# Substitutions in a nanobody against an IS402-like domain protein

The target was the insertion element IS402-like domain-containing protein from Actinomycetes.

Target sequence: MSERKPYPSDVSDEQWALIEPVITAWKDRHRSVSGHQGAYDMREIVNAILYQGRTGCQWACLPHDLPQKSATYYYFAAWRDDGTDQVIHELLRCQVRERARR

Starting nanobody, numbered sequentially: EVQLLESGGGEVQPGGSLRLSCAASGFTVSKYSMSWYRQAPGKQREWVSTINSEGSIAYAESVKGRFTISRDNAKNTLYLQMSSLRAEDTAVYYCAKLEVWYNGRTGLWRFNFYWGQGTLVTVKP

Computed backbone of the complex, before any changes:
């Protein structure tokens, strides 16, 4: 397993445990697209998207220890266009609300 | 109908061990992301551990090295083996199932959490 310096934008293990089932279900429904993009580490793709969102950097300026811009942008656009990003956001937001509830 | 029934809670001395069980019905445990959460009196419900459908496991930092999540697919049961218990581990422990699906009518992905009733773990001071 590759080891890199964590970025502040990286998902926590708790966040990944929530997000991973959504990504798996998405990939199961989009098998032909998944074959086109190969075997990228989905957690690292999510980390790259979050890095870009937090830093505001151009896609071409993603650090070299994160997945390449073309793969990262592909998943970003696909998830934006089909609402997968909204479900992920709601999952993470819902857990914060559940923690605040008794 | 999804049902989750936790058991195995009780009183234990510091440094002791307990094994919690979560008997599931209405679905196959190995096909879903299954988690343990806990809630101490007056505190927020807190994530403890998750095992996903592929068998990948994650733990909250506060329990790493002390707790082990597992499942028995033949018994359709989720487990949490707790050791080296501390006073701060006192809580009601909940079994949780996360279900995710695509809703063709709305064109959107959806999710739901299913919770058990909980089982009380008390670590005596």

All structures and binding effects here were computed, and only experiments could confirm them.

## p.Asn52His/p.Trp109Phe/p.Arg110Tyr

In the starting binder, Asn52 of CDR2 rested against target Glu20. In CDR3, Arg110 had no steady partner, while Trp109 touched target Ala25, Trp26, Arg29 and Val87 and hydrogen-bonded to Thr84. Once these substitutions were in the sequence, predicted affinity was far lower. No reliable pose emerged. Shrinking the well-connected tryptophan was a plausible cause, though it did not change alone.

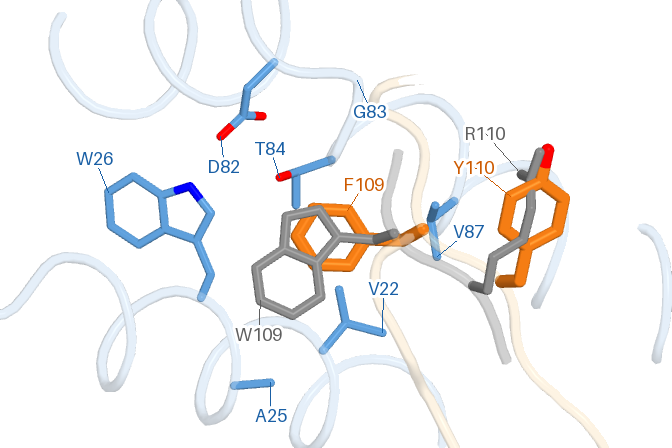
Substitutions p.Trp109Phe/p.Arg110Tyr laid onto the parent's pose, with old side chains gray, new ones orange and target residues, including Trp26 and Thr84, blue. Each close-up shows one of several predicted models, with close polar atoms joined by dashes; some don't hold up in repeat predictions, and the text doesn't count them.

## p.Phe111Leu

Phe111 in CDR3 lay against target Glu90 and Leu91. Leucine seemed to leave modelled affinity far below that of the parent sequence. The candidate could not be placed with confidence, so no contacts explained the drop.

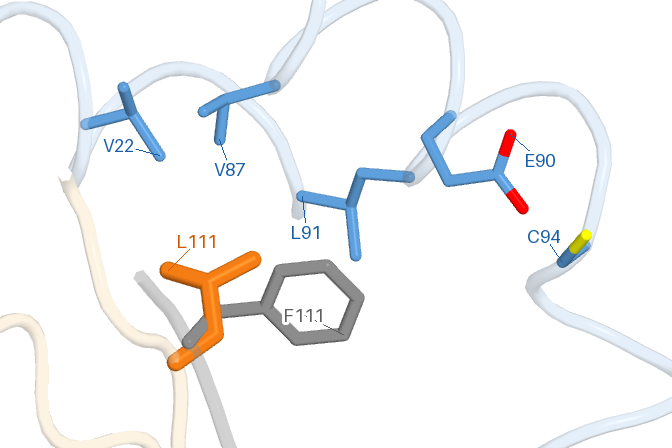
Substitution p.Phe111Leu beside target Val87, Glu90 and Leu91.

## p.Leu108Arg/p.Phe111Ala

This candidate removed the same ring from beside target Glu90 and Leu91 and replaced Leu108, a CDR3 residue without a lasting contact. Carrying both substitutions, the complex appeared more stable in the model, and the candidate became the parent sequence.

Arg108 met target Asp82 and hydrogen-bonded to Gln86, while Ala111 only grazed target Val87. Binder Ser33, Trp47 and Val100 gained contacts with target Pro21, Ala17 and Ala25, respectively, although Trp109 lost its Thr84 hydrogen bond and Val87 contact. A positive side chain probably suited the acidic surroundings of Asp82, but neither substitution could be credited separately.

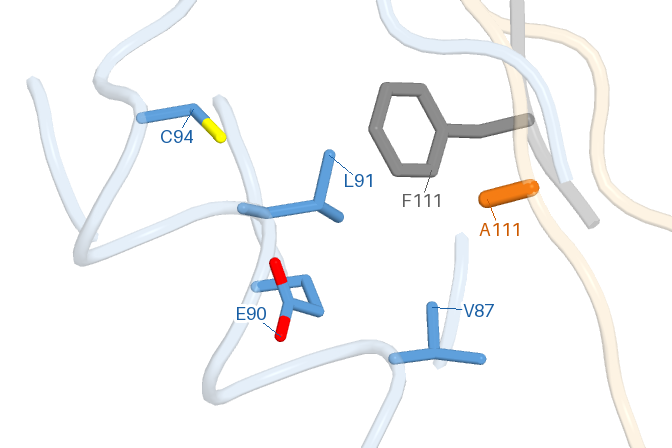
Substitution p.Phe111Ala beside target Val87, Glu90 and Leu91.

## p.Gly107Arg

Gly107 in CDR3 only brushed target Asp82. With arginine introduced, the binder's predicted affinity rose, and the substitution was carried forward. Arg107 made equally marginal contact, so the contacts did not explain the gain. Longer-range attraction to target Asp81 and Asp82, or a less flexible loop, might have contributed.

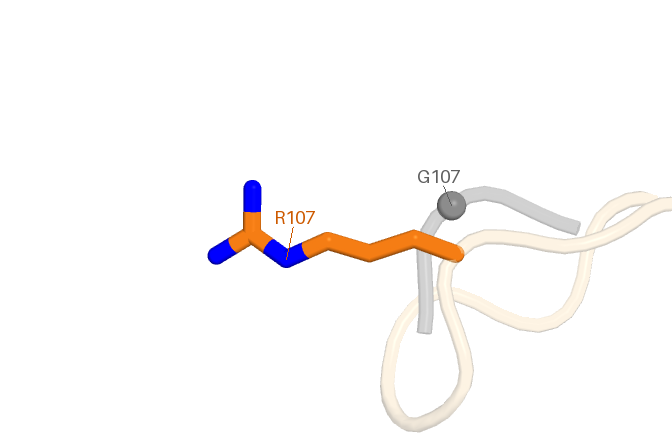
Substitution p.Gly107Arg, with no target residue near enough to draw.

## p.Asn52Lys/p.Tyr102Phe/p.Ala111Tyr

Binder Asn52 touched target Glu20, Tyr102 in CDR3 leaned on target Arg29, and Ala111 skimmed target Val87. Set against the parent sequence, this variant was predicted to bind more weakly. Yet Lys52 formed a salt bridge with Glu20, Phe102 stayed on Arg29, and Tyr111 covered target Val87, Glu90 and Leu91. The added contacts may not have repaid the cost of stripping water from polar groups.

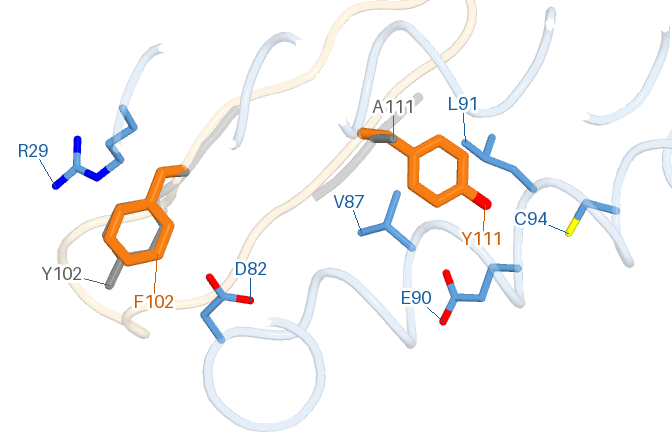
Substitutions p.Tyr102Phe/p.Ala111Tyr with target Arg29, Val87, Glu90 and Leu91.

## p.Val100Met

Val100 in CDR3 sat against Val22 and Ala25 on a target helix. Once methionine took its place, computed affinity was much lower. No dependable pose was found, but a short, branched side chain plausibly fitted this surface better than a long, flexible one.

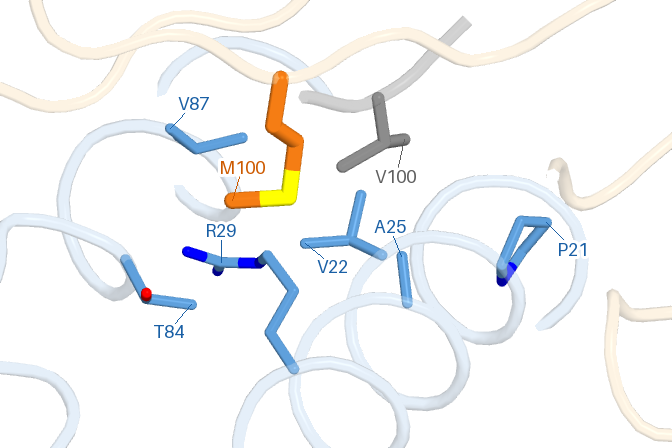
Substitution p.Val100Met near target Pro21, Val22 and Ala25.

## p.Asn52Gly/p.Trp109Tyr/p.Asn112Thr

Binder Asn52 contacted target Glu20, and Asn112 in CDR3 had no regular partner. Trp109 now lay among target Ala25, Trp26, Arg29, Asp82 and Thr84, with hydrogen bonds to Asp82 that included a link between backbones. The substitutions seemed to leave predicted affinity lower.

Tyr109 kept the backbone link and hydrogen-bonded to Arg29 but lost Ala25 and Thr84, and Gly52 scarcely reached Glu20. Thr112 met target Arg99, and binder Phe113 moved from target Leu91 to Val96. Thinner packing at positions 52 and 109 may have outweighed the additions.

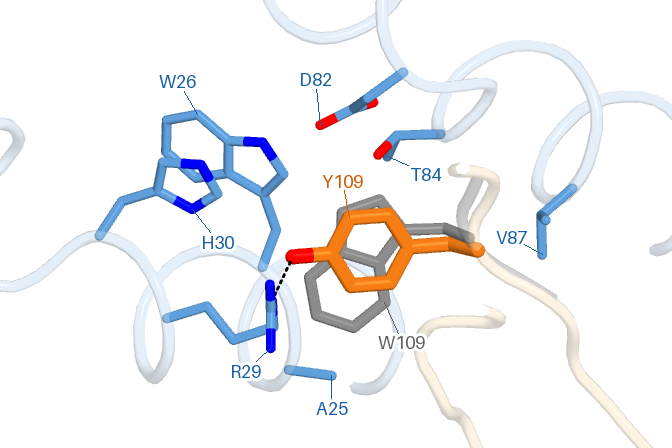
Substitution p.Trp109Tyr among target Ala25, Trp26, Arg29 and Asp82.

## p.Arg108Gly/p.Arg110Asn

In CDR3, Arg108 rested on target Asp82 and Arg110 grazed target Val87. Carrying these substitutions, the modelled complex appeared far less stable than with the parent sequence. Both new residues made only faint contact. Binder Trp109 also lost its backbone bond to Asp82, while Asn52 and Leu98 let go of target Glu20 and Leu91. Reduced positive charge and a looser loop were both possible causes.

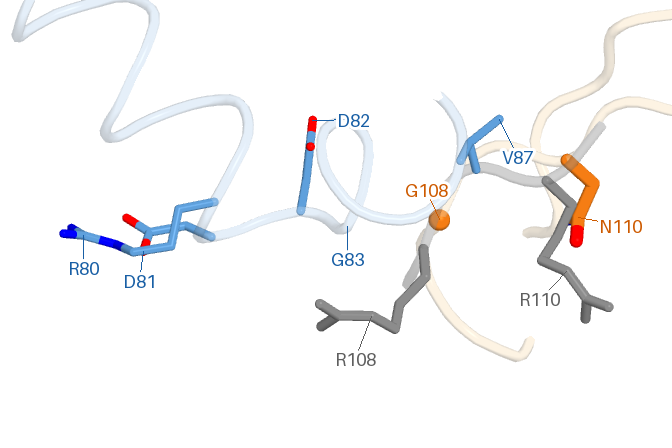
Substitutions p.Arg108Gly/p.Arg110Asn near target Asp81, Asp82 and Val87.

## p.Asn52Lys/p.Arg108Asn

Binder Asn52 and Arg108 touched target Glu20 and Asp82, respectively. With lysine and asparagine introduced, expected affinity fell sharply. There was no trustworthy pose to inspect. The result fitted a role for Arg108, although Lys52 had also appeared in an earlier unfavorable candidate.

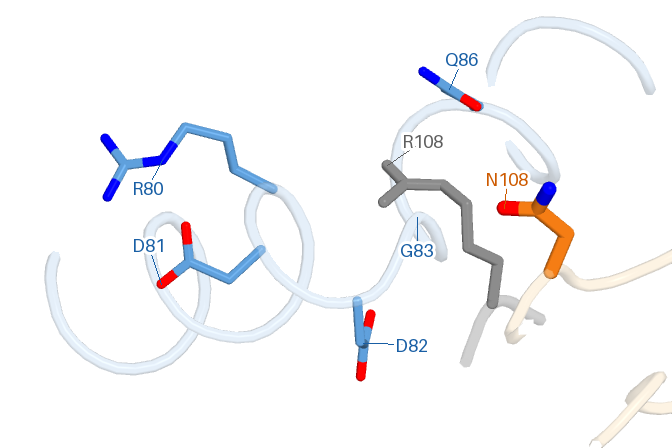
Substitution p.Arg108Asn near target Asp81, Asp82 and Gln86.

## p.Asn52Ser/p.Trp109Tyr/p.Ala111Gly

Each substitution shrank a binder side chain: Asn52 by target Glu20, Trp109 between target Trp26 and Asp82, and Ala111 at the edge of target Val87. Compared with the parent sequence, the variant was predicted to bind far more weakly. Ser52 and Gly111 hardly reached the target, and Tyr109 again lacked the Ala25 and Thr84 contacts, suggesting a cumulative loss of fit.

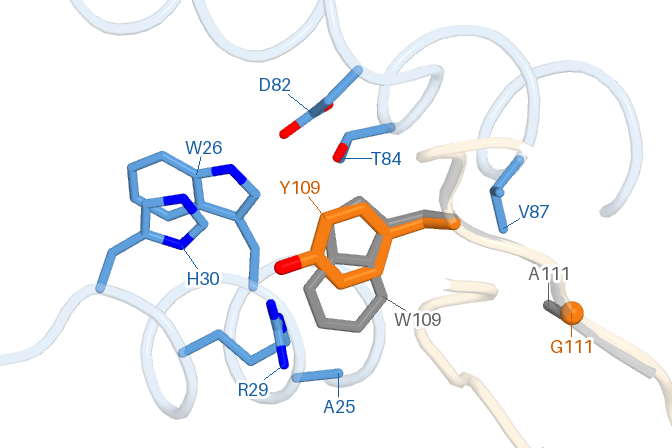
Substitutions p.Trp109Tyr/p.Ala111Gly with target Trp26, Arg29, Asp82 and Val87.

## p.Tyr102Phe/p.Gly104Glu/p.Phe113Met

Within CDR3, Tyr102 lay on target Arg29, Gly104 had no stable contact, and Phe113 touched target Leu18 and Leu91. Once these substitutions were in place, predicted affinity was higher, and all three entered the parent sequence.

Glu104 formed a salt bridge with Arg29, Phe102 kept its ring against that arginine, and Met113 merely brushed Leu18. Binder Arg107 now sat near the like-charged Arg29. The salt bridge offered the likeliest explanation, though it was not tested alone.

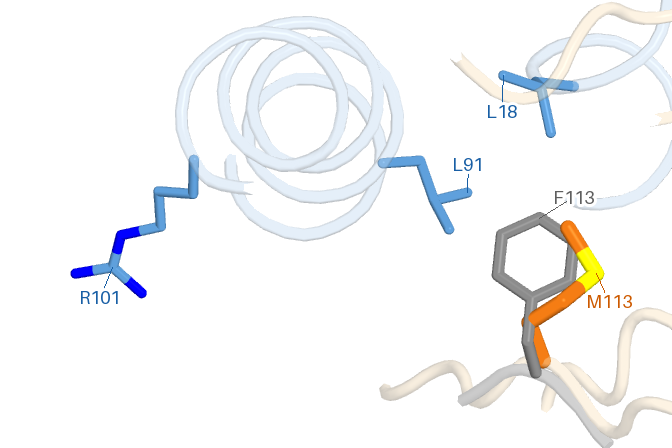
Substitution p.Phe113Met with target Leu18, Leu91 and Arg101.

## p.Val100Ile/p.Phe102Trp/p.Met113Phe

This candidate enlarged Val100 beside target Val22 and Ala25, Phe102 beside target Arg29, and Met113 at the fringe of target Leu18. It seemed to leave computed affinity lower. Ile100, Trp102 and Phe113 added contacts with target Pro21, Asp82 and Val96, respectively, so lost packing did not explain the result. The extra bulk may have strained the fit.

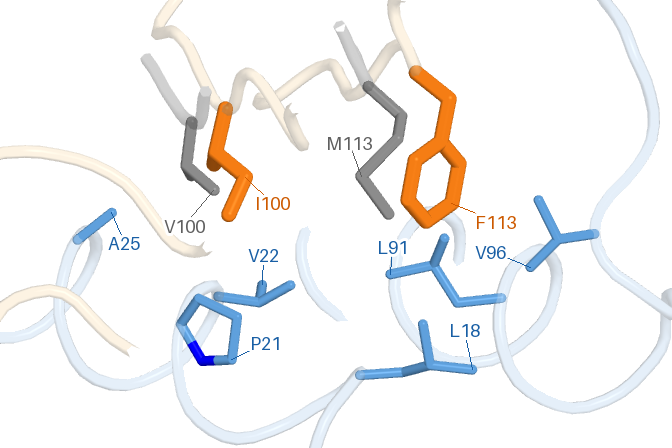
Substitutions p.Val100Ile/p.Met113Phe with target Leu18, Pro21, Val22 and Val96.

## p.Phe102Tyr/p.Trp109Tyr

Binder Phe102 and Trp109 shared target Arg29, with the tryptophan also spanning Ala25, Trp26, Asp82 and Thr84. Carrying both tyrosines, the predicted complex appeared much less stable. The pose shifted, and although Tyr102 stayed on Arg29, Tyr109 retained only Ala25 and Trp26. Its single ring probably bridged the target helices less well than tryptophan's fused rings.

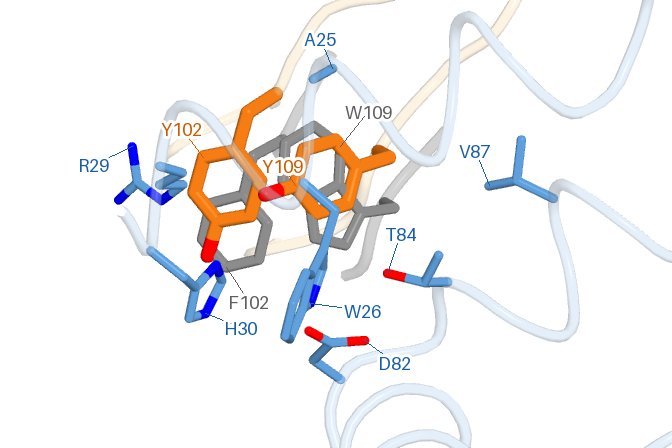
Substitutions p.Phe102Tyr/p.Trp109Tyr with target Ala25, Trp26, Arg29 and Asp82.

## p.Arg107Met/p.Trp109Tyr

Binder Arg107 lay close to the positive charge of target Arg29, while Trp109 linked that helix to target Asp82. With these substitutions introduced, modelled affinity fell steeply. Met107 only grazed Asp82, and Tyr109 lost Asp82 and Thr84, although binder Arg108 gained a hydrogen bond to the Asp82 backbone. Any relief from charge repulsion was apparently too small to compensate.

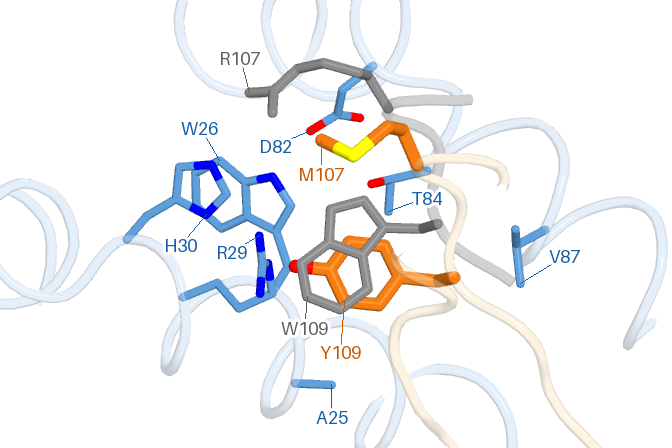
Substitutions p.Arg107Met/p.Trp109Tyr with target Trp26, Arg29, Asp82 and Thr84.

## p.Ala111His

In the current parent sequence, Ala111 touched target Leu91. The histidine variant and its parent were predicted to bind about equally, and alanine stayed. His111 reached target Val87, Glu90 and Leu91, while framework Trp47 lost target Asp13. Broader contact here seemed to bring no net benefit.

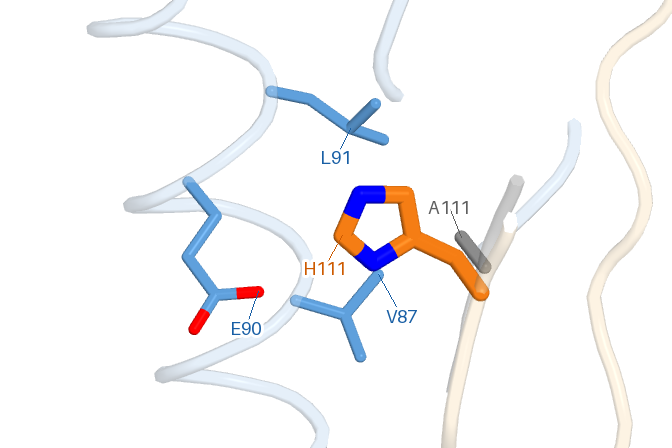
Substitution p.Ala111His beside target Val87, Glu90 and Leu91.

## p.Arg110Tyr

Binder Arg110 made only glancing contact with target Val87. Once tyrosine was in the sequence, expected affinity was essentially unchanged, and the parent sequence was kept. Tyr110 remained just as peripheral, which probably explained the tolerance. Framework Gln44 gained target Glu98, while Ala111 lost target Leu91.

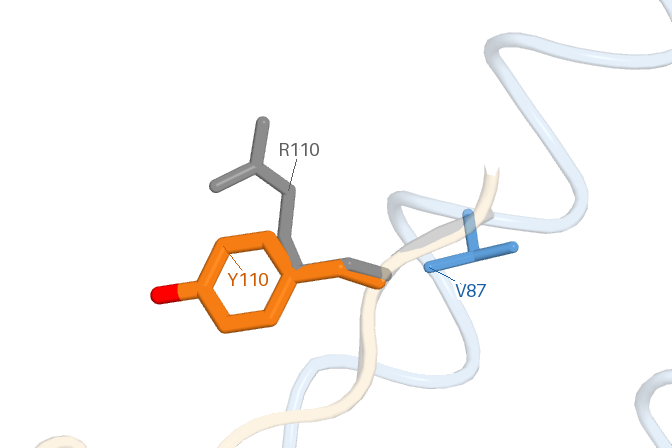
Substitution p.Arg110Tyr beside target Val87.

## p.Trp109Ser

Here binder Trp109, lodged among target Ala25, Trp26, Arg29, Asp82 and Thr84, was replaced alone. Serine seemed to leave predicted affinity far lower. It kept the backbone bond to Asp82 and hydrogen-bonded to Thr84, but contact with Ala25, Trp26 and Arg29 vanished, as did the salt bridge from binder Glu104. Hydrogen bonds apparently could not replace the broad indole surface.

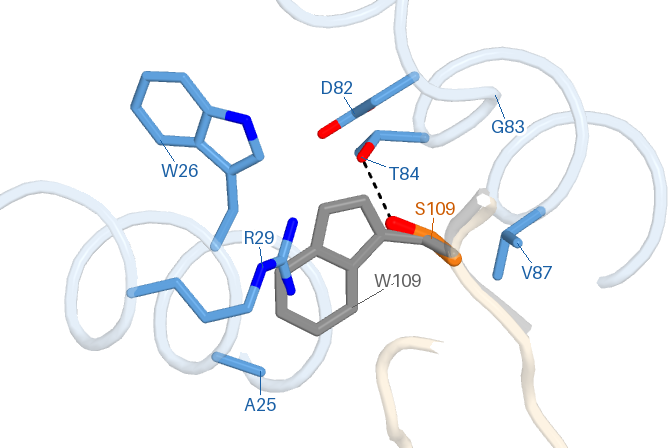
Substitution p.Trp109Ser among target Ala25, Trp26, Arg29, Asp82 and Thr84.

## p.Ser33Arg/p.Asn52Gly/p.Met113Phe

Ser33 in CDR1 touched target Pro21, Asn52 now hydrogen-bonded to target Glu20, and Met113 skimmed target Leu18. Carrying these substitutions, the computed complex appeared far less stable than with the parent sequence.

Arg33 formed a salt bridge with Glu20 and Phe113 met target Leu18 and Val96, but Gly52 had no steady partner. The pose shifted, and binder Thr50 and Ala111 lost target Ala17 and Leu91. The new contacts may have come at the expense of the surrounding fit.

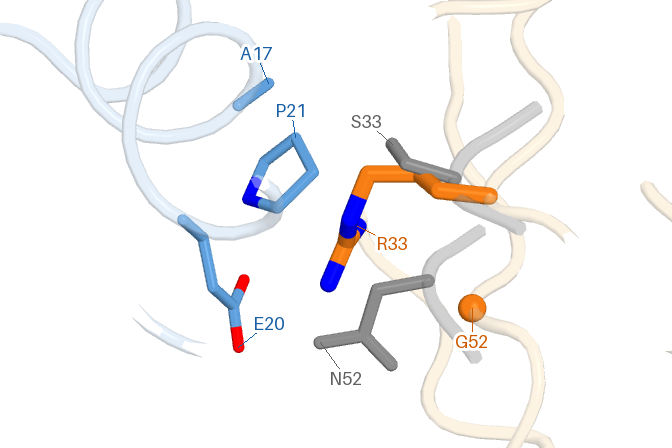
Substitutions p.Ser33Arg/p.Asn52Gly with target Ala17, Glu20 and Pro21.

## The resulting design and what the predictions favored

The best design carried p.Tyr102Phe/p.Gly104Glu/p.Gly107Arg/p.Leu108Arg/p.Phe111Ala/p.Phe113Met. It was predicted to bind far better than the starting nanobody, with moderate confidence in its modelled interface.

Final sequence: EVQLLESGGGEVQPGGSLRLSCAASGFTVSKYSMSWYRQAPGKQREWVSTINSEGSIAYAESVKGRFTISRDNAKNTLYLQMSSLRAEDTAVYYCAKLEVWFNERTRRWRANMYWGQGTLVTVKP

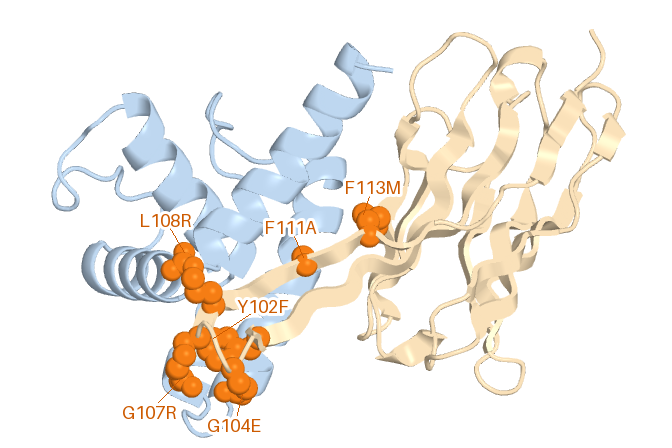
The whole final complex, with the target pale blue, the binder pale orange and side chains that differ from the start as orange spheres.

The predictions favored an interface carried mainly by CDR3. Its center was Trp109, spanning target Ala25, Trp26 and Arg29 on one side and Asp82 and Thr84 on the other. Modest hydrophobic side chains covered the neighboring helical surface, with Val100 on target Val22 and Ala25, and Leu98 on target Pro21 and Leu91. Outside CDR3, binder Ser33, Trp47 and Thr50 lined the target helix from Asp13 to Pro21, while Asn52 and Tyr37 hydrogen-bonded to target Glu20 and Gln95.

The favored charges were arginines at binder positions 107 and 108, near target Asp82, and a glutamate at 104 that joined Phe102 at target Arg29. Of these, only Arg107 was shown to help on its own. Positions 110 and 111 tolerated tyrosine and histidine, respectively, although leucine at 111 fared badly in the starting background.

The predictions argued against shrinking Trp109 or lengthening Val100, and every combination that replaced Asn52 or Arg108 lost ground. They also gave no reason to add bulk or salt bridges for their own sake, since candidates that paired a positive residue with target Glu20, or enlarged several side chains at once, still ranked below their parent sequence.